# Shaping a Nanobody Interface on ENPP4

The starting design is a 121-residue nanobody that sits against human ENPP4, an ectonucleotide pyrophosphatase/phosphodiesterase, with all three complementarity-determining regions (CDRs) in contact. All structures and binding outcomes here are computed predictions, not experimental measurements.

Target sequence: LPPKLLLVSFDGFRADYLKNYEFPHLQNFIKEGVLVEHVKNVFITKTFPNHYSIVTGLYEESHGIVANSMYDAVTKKHFSDSNDKDPFWWNEAVPIWVTNQLQENRSSAAAMWPGTDVPIHDTISSYFMNYNSSVSFEERLNNITMWLNNSNPPVTFATLYWEEPDASGHKYGPEDKENMSRVLKKIDDLIGDLVQRLKMLGLWENLNVIITSDHGMTQCSQDRLINLDSCIDHSYYTLIDLSPVAAILPKINRTEVYNKLKNCSPHMNVYLKEDIPNRFYYQHNDRIQPIILVADEGWTIVLNESSQKLGDHGYDNSLPSMHPFLAAHGPAFHKGYKHSTINIVDIYPMMCHILGLKPHPNNGTFGHTKCLLVDQWCI

Starting nanobody: EVQLVESGGGVVQPGRSLRLSCAASGFTFSRYSMHWVRQAPGKGLEWIGNIYHSGSTYYNPSLKSLVTISRDDSTNTLYLQMNSLRAEDTAIYYCARDYWGEARTSFFDYWGKGTLVTVSS

Modelled complex:
Amino acid sequence: LPPKLLLVSFDGFRADYLKNYEFPHLQNFIKEGVLVEHVKNVFITKTFPNHYSIVTGLYEESHGIVANSMYDAVTKKHFSDSNDKDPFWWNEAVPIWVTNQLQENRSSAAAMWPGTDVPIHDTISSYFMNYNSSVSFEERLNNITMWLNNSNPPVTFATLYWEEPDASGHKYGPEDKENMSRVLKKIDDLIGDLVQRLKMLGLWENLNVIITSDHGMTQCSQDRLINLDSCIDHSYYTLIDLSPVAAILPKINRTEVYNKLKNCSPHMNVYLKEDIPNRFYYQHNDRIQPIILVADEGWTIVLNESSQKLGDHGYDNSLPSMHPFLAAHGPAFHKGYKHSTINIVDIYPMMCHILGLKPHPNNGTFGHTKCLLVDQWCI
Amino acid sequence: EVQLVESGGGVVQPGRSLRLSCAASGFTFSRYSMHWVRQAPGKGLEWIGNIYHSGSTYYNPSLKSLVTISRDDSTNTLYLQMNSLRAEDTAIYYCARDYWGEARTSFFDYWGKGTLVTVSS
Repeated sequence: LPPKLLLVSFDGFRADYLKNYEFPHLQNFIKEGVLVEHVKNVFITKTFPNHYSIVTGLYEESHGIVANSMYDAVTKKHFSDSNDKDPFWWNEAVPIWVTNQLQENRSSAAAMWPGTDVPIHDTISSYFMNYNSSVSFEERLNNITMWLNNSNPPVTFATLYWEEPDASGHKYGPEDKENMSRVLKKIDDLIGDLVQRLKMLGLWENLNVIITSDHGMTQCSQDRLINLDSCIDHSYYTLIDLSPVAAILPKINRTEVYNKLKNCSPHMNVYLKEDIPNRFYYQHNDRIQPIILVADEGWTIVLNESSQKLGDHGYDNSLPSMHPFLAAHGPAFHKGYKHSTINIVDIYPMMCHILGLKPHPNNGTFGHTKCLLVDQWCI
Repeated sequence: EVQLVESGGGVVQPGRSLRLSCAASGFTFSRYSMHWVRQAPGKGLEWIGNIYHSGSTYYNPSLKSLVTISRDDSTNTLYLQMNSLRAEDTAIYYCARDYWGEARTSFFDYWGKGTLVTVSS
């Protein structure tokens, strides 16, 4: 039987939610599998970049999805949540579902994972759903399980994406214990439904399941605003992205724009592209703008107005508040094993190993995840 | 302070055209991508399309041939031109301001109150 893998993401699931809230279903999943307590994600700590990093093993500068809002100066193309389907954006890397379904007698399925409704290198997921946030978790799960159970050639790699707790984290902030407790209980129930459905369909014993997320969430406040319009006339630049990492395309001399911005706020770092810290691995792509502004944790860059968000993400990837977790269960994984930290790019070579795929060149280190796997010597 | 006010709705016969307007105030309109969204009776929200500050437009594929979005930055006004209207186009039509750098939240940070379009013979 070919190995099978289901990769599930709950967007914006901060690692320490596991310690601070009750998750009976997820804890039972972990008890019979593995947990990685912190996953160090890629900078910037936003949804599209980190989901693509999981499935390519690449830093953002290498896979080309460098933010949720992008502009390509060569082609004059725009990218955003409402305009994410042009293959141009996605073609700088090969995601694992493409590699998987190009193997003999294999197919891939996707329920809403970013990029899976796009033909990447002229190859779209064998079974997929066009993105639609109104589709319930139950319907996404029904489609995935139907495809895992009834497809020829068999589906060996599947993805499932859910928008929470990210949406609620933005709305309430992670410090709102009452609302976040309610939201996270619902998510735990969905995990219970997932496991129960897989058991009922006879998939559970032979399916490897990874439950992870792309980033965490930090609390925001109207007391922590950086008003960009107070520092620089908006006519001097084109704004490509705003907060917490603003992407600035100068309309005048770049050094002049930099000088107007560099002392704007003590709560914001201003980088010329070549001066972006090397530890971000966020420099070598034309989609990264000539100047970026990086707000301190919990600070919001605004355009002379209040902010609607009570929680946000996108900050420095060294911040624990930006880190998700990873849990896994299945025949490839140990039972009852906990691991402290991996890099999000390490997930890709681990998945390739589980599926028997040759990974493309990537930034992940297989050795970081080998202790999770039953077929590896762990030292 | 940020306000979006739609107008131009009403009763229209099938096959006709209609242009909706959205007057924006309280922010620098020319810097933002703007969206049109509609909600038919008893249905969920349906995204129609957007227009970037550059003038570039993108549309829901199911509606692409039927609608045109434009903007006039000198009057802070967003427009939706609808052609060949059908009974199924009956809905409340909203304009909305794009939410910088968000993905998959379906959250626009400011919405208008909507304008009703009824397509009936």

Numbering runs sequentially along each chain, without an antibody scheme, and residues belong to the nanobody unless marked as the target's. CDR1 lies near target Asp229, His234 and Leu303, while CDR2 meets target His78, Ser80 and Asn83. In CDR3, Trp100 rests along target residues Leu239 to Leu242, the Gly101 backbone hydrogen-bonds to target Lys46 and Asn68, and Ala103 and Arg104 lie against target Phe48.

Each variant is built from, and compared with, the current lead: the best design so far, initially the starting nanobody.

## The CDR3 loop

Glu102→Tyr and Arg104→Asn remove two charges. Glu102 pairs with target Lys309 and hydrogen-bonds to target His170. Arg104 lies among target Phe48, Tyr131 and Tyr161 and forms salt bridges with target Asp81 and Asp84. Predicted engagement of the target wanes sharply, and the variant is dropped. It cannot be placed reliably, so its contacts are unknown. Lost charge pairing is a plausible cause, but neither edit can be blamed alone.

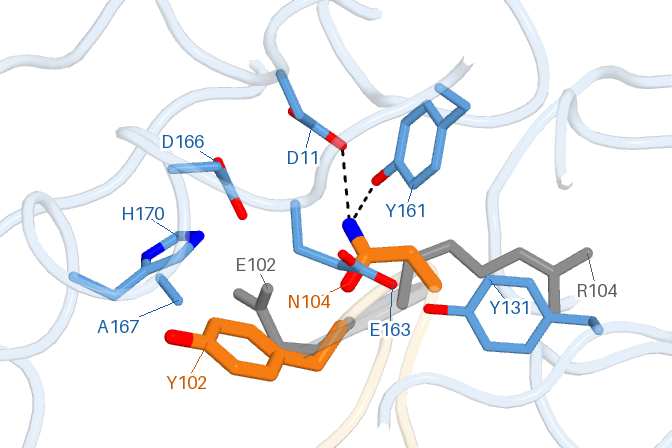
Arg104→Asn and Glu102→Tyr, with old side chains in gray, new ones in orange, and target residues including Tyr131, Tyr161 and His170 in blue. Throughout, dashed lines are the polar contacts of just the one model drawn; a bond that most other predictions lack is treated as absent in the text.

Ser33→Ala changes a CDR1 residue with no lasting target contact, and Tyr99→His replaces a ring resting against target Lys309. Computed against the current lead, the outcome is flat for binding, and neither edit is kept. Ala33 also lacks a partner, and His99 only grazes target Asp81, suggesting that the tyrosine contact is dispensable.

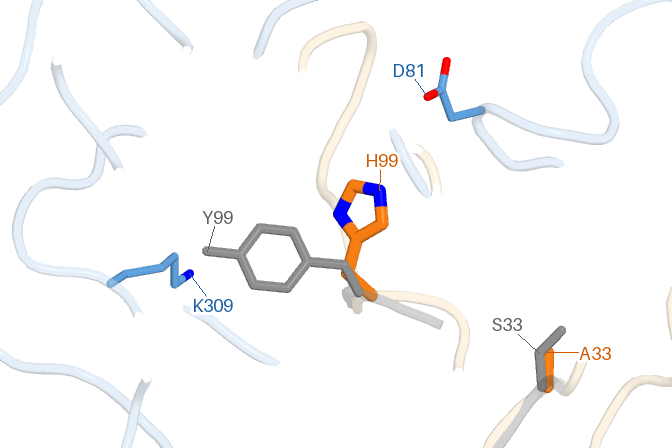
Tyr99→His and Ser33→Ala, with target Asp81 and Lys309.

Ser33→Ala next accompanies Ser106→Glu, which replaces a hydrogen-bond partner of target Ser133. Introduced into the current lead, the pair produces no net change in predicted binding and is set aside. Glu106 merely brushes target His170 and Lys309, so the serine's bond appears to matter little.

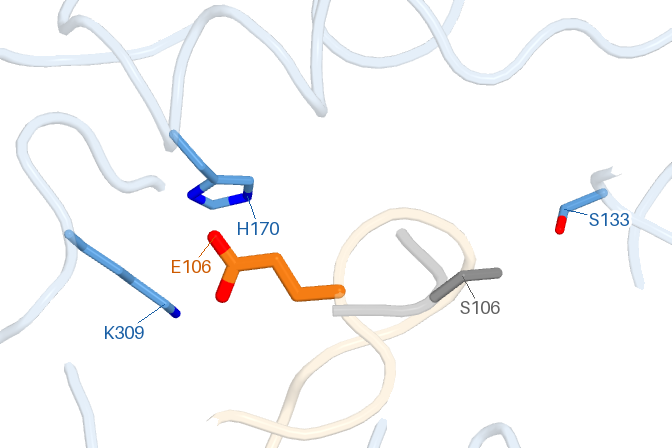
Ser106→Glu beside target Ser133, His170 and Lys309.

Tyr99→Lys alters the contact with target Lys309, while Arg104→Lys alters the residue in the target's aromatic, acidic pocket. Put simply, the edits are expected to make this binder stick less tightly, and the current lead stands. Lys99 finds no stable partner, whereas Lys104 retains the aromatic contacts and salt bridges but loses a backbone hydrogen bond to target Tyr131. Arginine's flat guanidinium group may suit the pocket better, or Lys99 may be unwelcome near target Lys309.

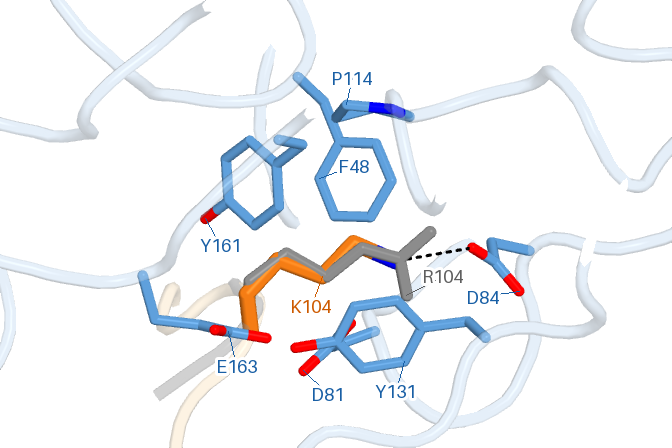
Arg104→Lys among target Phe48, Asp81, Asp84, Tyr131 and Tyr161.

## Around the target helix at Asp166 to His170

Ser33→Ala, at the noncontacting CDR1 site, now joins Thr105→Tyr in CDR3, where threonine only skims target Asp166 and His170. By the model's reckoning, this variant is a stronger binder, and it becomes the current lead. Tyr105 lies against target Ala167 and His170, and His53 gains contact with target His78. The larger ring may cover the helix better, although its effect is not separated from that of Ala33.

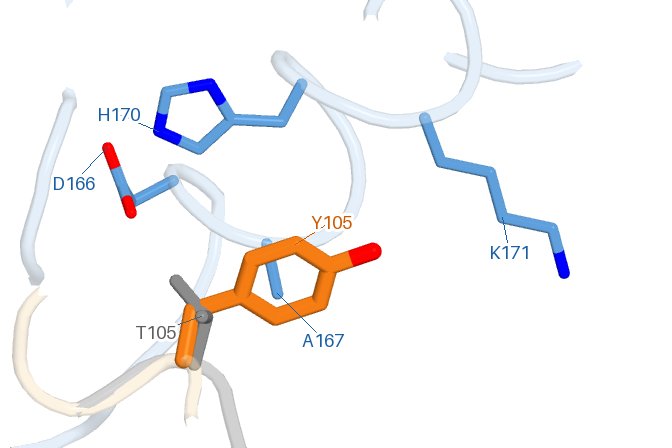
Thr105→Tyr beside target Asp166, Ala167, His170 and Lys171.

Ser30→Asn changes another CDR1 residue without a stable partner, and Tyr105→Thr withdraws the ring from target Ala167 and His170. The variant's predicted affinity probably sinks below that of the current lead, which is retained. Asn30 stays unengaged, Thr105 meets target Asp166 and Ala167, and His53 leaves target His78. The lost histidine contacts could contribute.

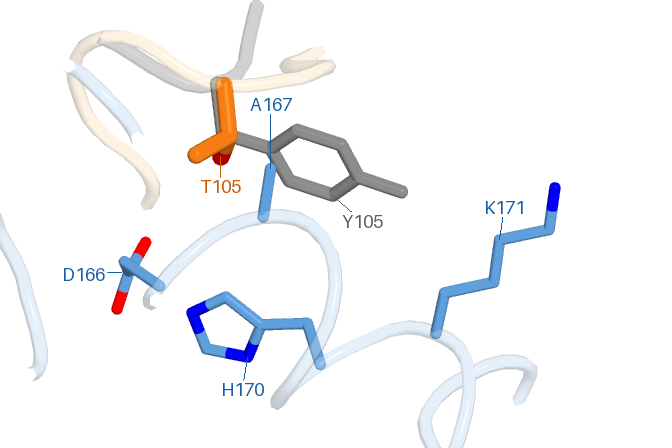
Tyr105→Thr beside target Asp166, Ala167 and His170.

Tyr105→Glu alone replaces the ring on target Ala167 and His170 with an acid. Modelled engagement persists essentially unchanged, and the edit is not adopted. Glu105 still touches target Ala167, though it approaches the like charge of target Glu163. An aromatic ring is apparently not required here.

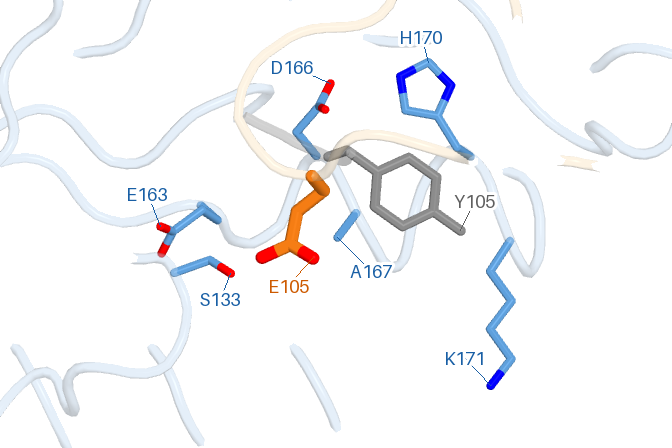
Tyr105→Glu near target Glu163, Ala167 and His170.

Arg97→Lys changes the CDR3 residue paired with target Glu305, and Tyr105→Thr again removes the ring from the helix. Computed against the current lead, the outcome is negative for binding, so both edits are discarded. Lys97 holds no lasting contact, and Thr105 only brushes target Asp81 and Ser133. The shorter lysine may be unable to sustain the salt bridge, though the cost could be shared between the edits.

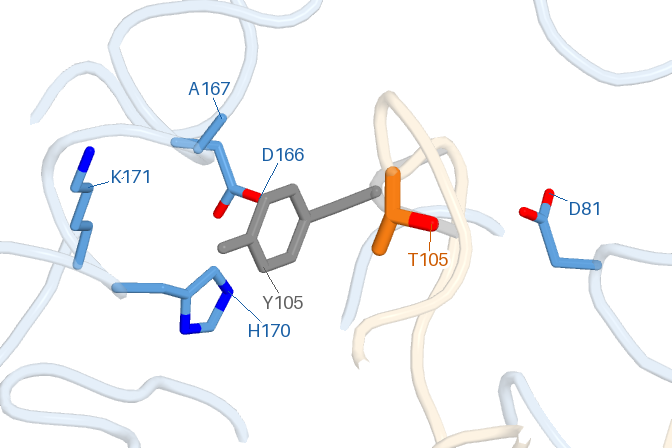
Tyr105→Thr with target Asp81, Ala167 and His170.

## Position 50 in CDR2 and the CDR3 tip

Asn50→Glu replaces a residue that just reaches target Ser82, alongside Tyr105→Thr at the helix contact. Introduced into the current lead, these edits produce no net change in computed binding and are not retained. Glu50 hydrogen-bonds to target Ser82, and Thr105 touches target Ala167. The new bond may offset the lost ring, or both effects may be small.

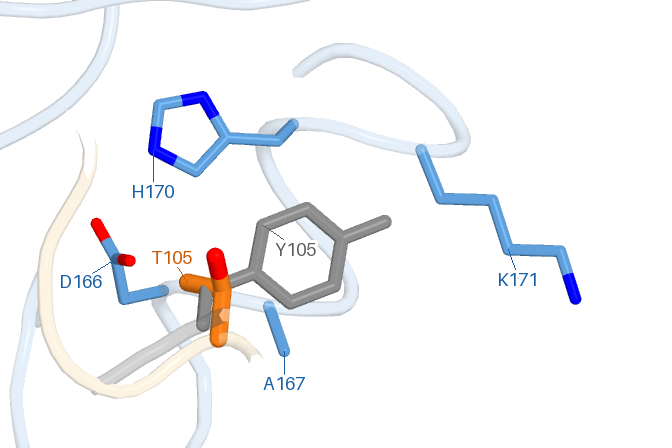
Tyr105→Thr near target Ala167, His170 and Lys171.

Tyr99→Ile and Tyr105→Thr remove the rings lying against target Lys309 and the target helix, respectively. Put simply, this binder is predicted to stick about as before, and the current lead stays. Ile99 has no regular partner, while Thr105 keeps contact with target Ala167. Neither tyrosine seems essential.

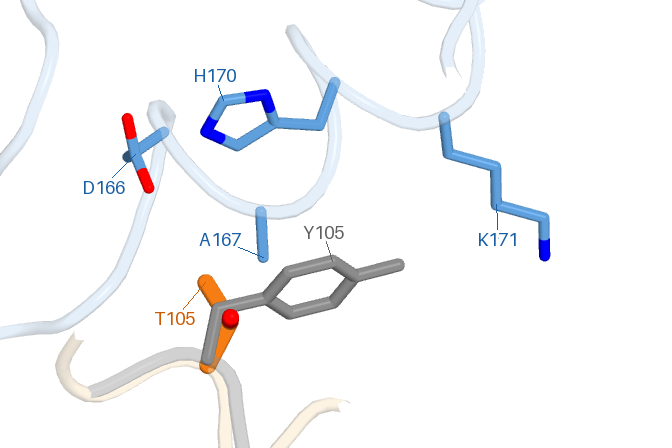
Tyr105→Thr with target Asp166, Ala167 and His170.

Asn50→Ser shortens the residue grazing target Ser82, while Tyr105→Thr takes the ring off target Ala167 and His170. By the model's reckoning, the variant is a slightly stronger binder, and both edits enter the current lead. Ser50 has no lasting contact, and Thr105 rests on target Ala167. Elsewhere, Thr28 reaches target His234 and His53 reaches target Tyr71, so a small shift in seating may explain the gain.

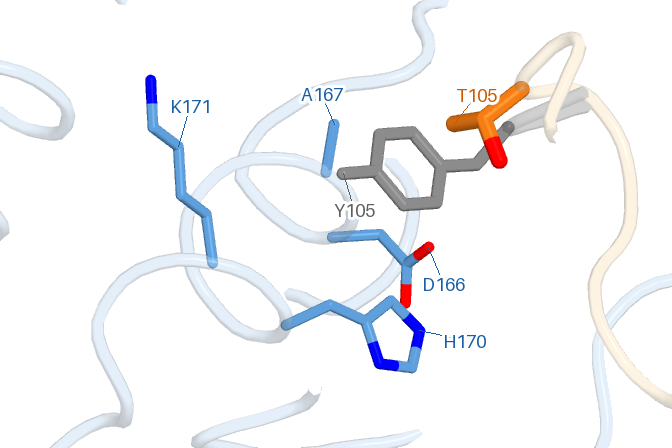
Tyr105→Thr alongside target Asp166, Ala167, His170 and Lys171.

Ser50→Asn restores asparagine at a now unengaged site, and Ala103→Pro changes the CDR3 residue nestled against target Thr47, Phe48 and Asn68. The variant's computed affinity sinks below that of the current lead, and it is dropped. Asn50 skims target Ser82. Pro103 keeps alanine's contacts and adds target Asp81, but Gly101 loses its backbone bond to target Lys46. Proline's constrained backbone may distort the loop, although its effect is not isolated.

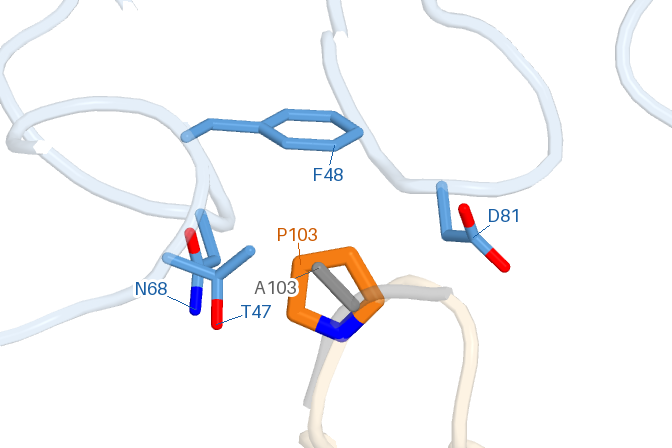
Ala103→Pro among target Thr47, Phe48, Asn68 and Asp81.

## The CDR1 and CDR2 flanks

One variant combines Ser30→Asp, Ser50→Asn, Ser54→Thr, Gly55→Asp and Asp98→His. Beforehand, Ser54 touches target Tyr71 and hydrogen-bonds to target His78, Asp98 in CDR3 grazes target Ser82, and the others lack stable partners. Predicted engagement intensifies, and all five edits pass into the current lead.

Asp30 now hydrogen-bonds to target His234, and Asn50 to target Ser82 and Asn83. Thr54 keeps serine's contacts and adds packing against target His78. Asp55 remains free, and His98 lightly touches target Ser80 and Ser82. Better polar pairing across both flanks is a reasonable explanation, but no single edit can claim it.

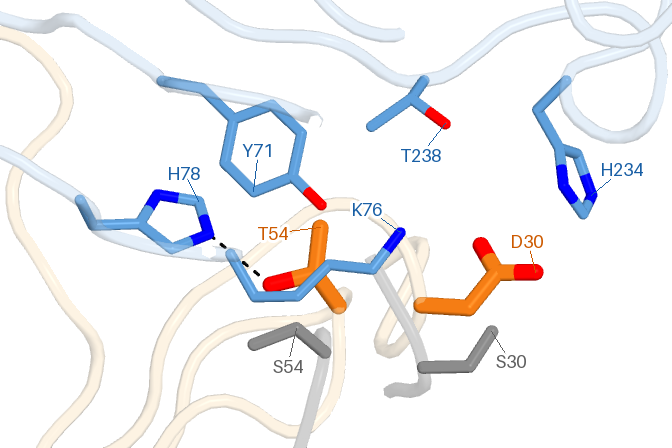
Ser54→Thr and Ser30→Asp, with target Tyr71, His78 and His234.

Thr28→Asp and Asp30→Ser both alter CDR1, where Thr28 hydrogen-bonds to target Asp229 and both residues contact target His234. Computed against the current lead, the outcome is slightly negative for binding, and neither edit is kept. Both new residues only skim target His234. The lost hydrogen bonds, or an acid placed near target Asp229, may account for the small cost.

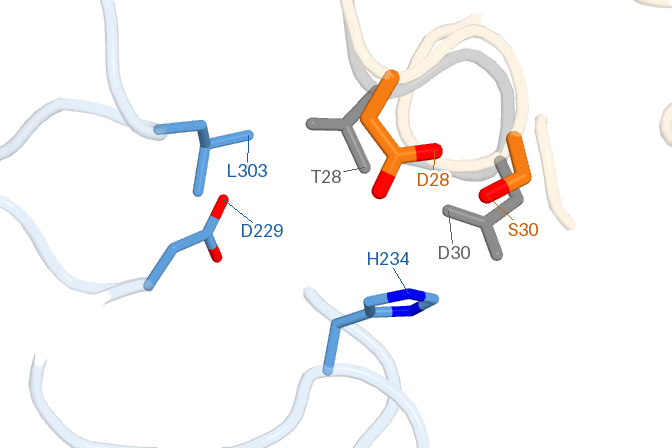
Thr28→Asp and Asp30→Ser near target Asp229, His234 and Leu303.

Asp30→Ser and, in CDR2, His53→Pro replace residues that hydrogen-bond to target His234 and the backbone of target Leu239, respectively. Introduced into the current lead, they produce a loss in predicted binding and are discarded. Neither new residue holds a target contact. Proline cannot donate a hydrogen bond and may also reshape CDR2, adding to any cost at position 30.

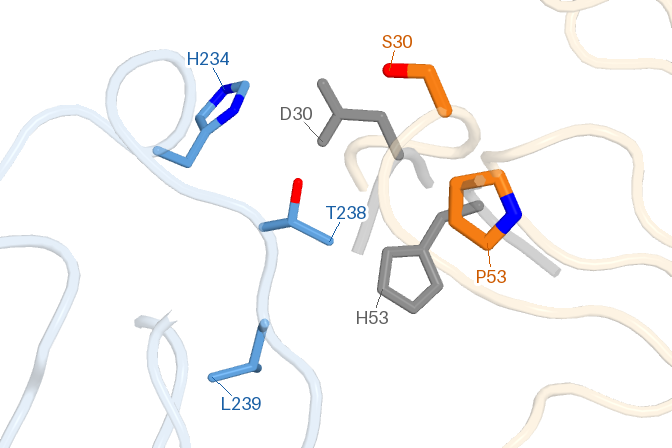
His53→Pro and Asp30→Ser near target His234, Thr238 and Leu239.

## The target segment from Lys76 to Asp84

Ser56→Glu in CDR2 comes with Glu102→His and Arg104→Leu. Ser56 hydrogen-bonds to the backbone of target Lys76, Glu102 now pairs with target Lys46, and Arg104 pairs with target Asp81 and Asp84. Put simply, the edits are predicted to make this binder stick less tightly, and the current lead stands. Glu56 meets target Lys76 and His78, His102 bonds to target Asp81, and Leu104 preserves the aromatic contacts. The salt bridges at both CDR3 positions vanish, suggesting that nonpolar contact cannot replace charge pairing here.

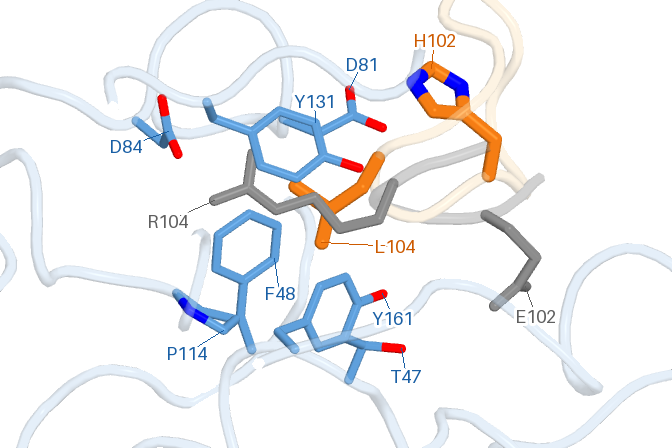
Arg104→Leu and Glu102→His among target Phe48, Asp81, Asp84 and Tyr131.

Tyr99→Ile and Phe107→His change two CDR3 rings, the first now only grazing target Lys309 and the second resting on target Asp81 and Ser82. By the model's reckoning, the variant is about as good a binder as the current lead, which remains in place. Ile99 still brushes target Lys309, and His107 hydrogen-bonds to target Asp81, perhaps compensating for reduced packing.

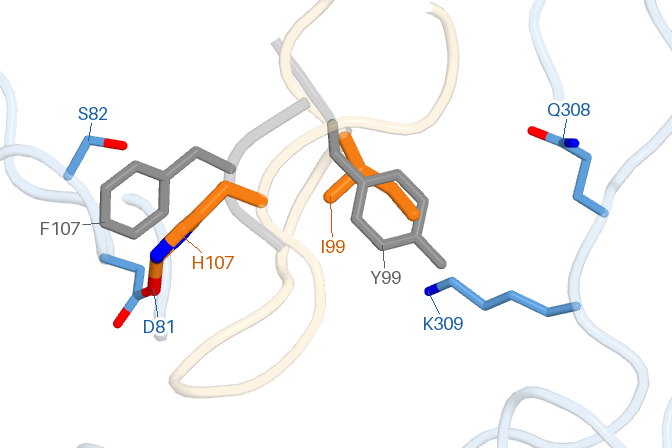
Phe107→His and Tyr99→Ile, with target Asp81, Ser82, Gln308 and Lys309.

Ser56→Glu replaces the partner of the target Lys76 backbone, and His98→Gln replaces a residue skimming target Ser80 and Ser82. The variant's predicted affinity rises slightly, making it the current lead. Glu56 lies along target Lys76 and His78 and hydrogen-bonds to the latter, while Gln98 scarcely reaches target Ser80. A longer, acidic side chain plausibly suits this lysine and histidine patch, though Gln98 may also contribute.

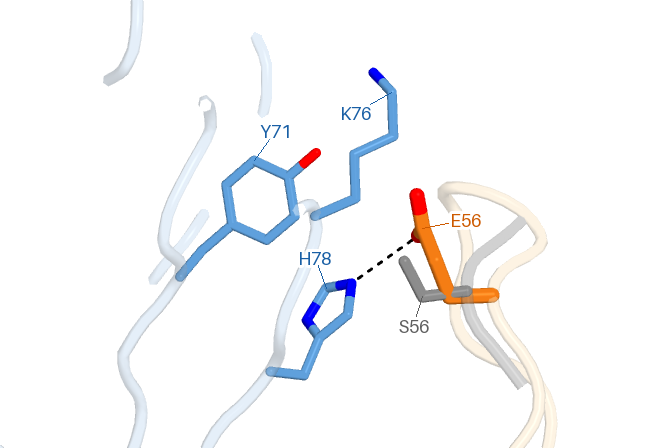
Ser56→Glu beside target Tyr71, Lys76 and His78.

Asp30→His accompanies the reversions Glu56→Ser and Gln98→His. Asp30 now only brushes target His234, Glu56 engages target Lys76 and His78, and Gln98 grazes target Ser80. Modelled engagement wanes, and the variant is dropped. His30 lies against target His234, Ser56 returns to the backbone of target Lys76, and His98 makes only light contact. Undoing the preceding edits likely explains part of the loss, and histidine may suit position 30 less well than aspartate.

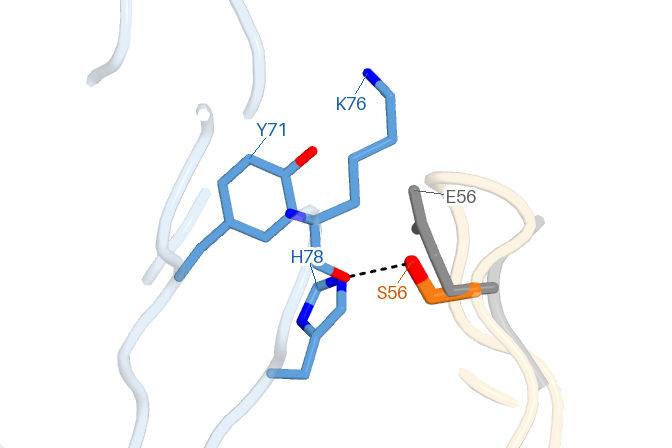
Glu56→Ser beside target Tyr71, Lys76 and His78.

## The interface as a whole

The best design overall carries Ser30→Asp, Ser33→Ala, Ser54→Thr, Gly55→Asp, Ser56→Glu and Asp98→Gln, with Asn50 and Thr105 back to their starting identities. It is predicted to bind far better than the starting nanobody, and its interface is modelled with confidence.

Final nanobody: EVQLVESGGGVVQPGRSLRLSCAASGFTFDRYAMHWVRQAPGKGLEWIGNIYHTDETYYNPSLKSLVTISRDDSTNTLYLQMNSLRAEDTAIYYCARQYWGEARTSFFDYWGKGTLVTVSS

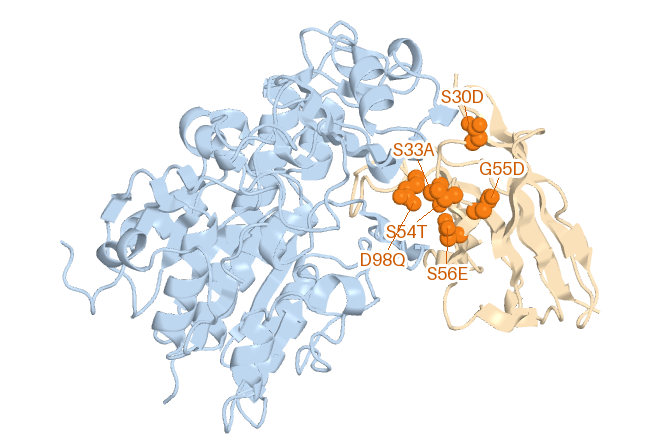
The final complex, with the target in pale blue, the nanobody in pale orange and the side chains that differ from the start as orange spheres.

The predictions favor a CDR3 that keeps its charged contacts: Arg104 among target Phe48, Tyr131 and Tyr161 and paired with target Asp81, Glu102 near a target lysine, and Arg97 opposite target Glu305. Arg31, Tyr52, Trp100 and Gly101 also carry the modelled interface, although no variant tests them.

On the flanks, the predictions favor polar side chains: Thr28 and Asp30 near target His234, His53 bonded to the backbone of target Leu239, and Thr54 and Glu56 at target His78. Positions 99, 105, 106 and 107 appear more tolerant.

They disfavor variants that remove the charges at 102 and 104, substitute lysine for arginine at 97 or 104, or put proline at 53 or 103. Because those edits all come in combinations, each preference remains an inference about what this target wants from a binder.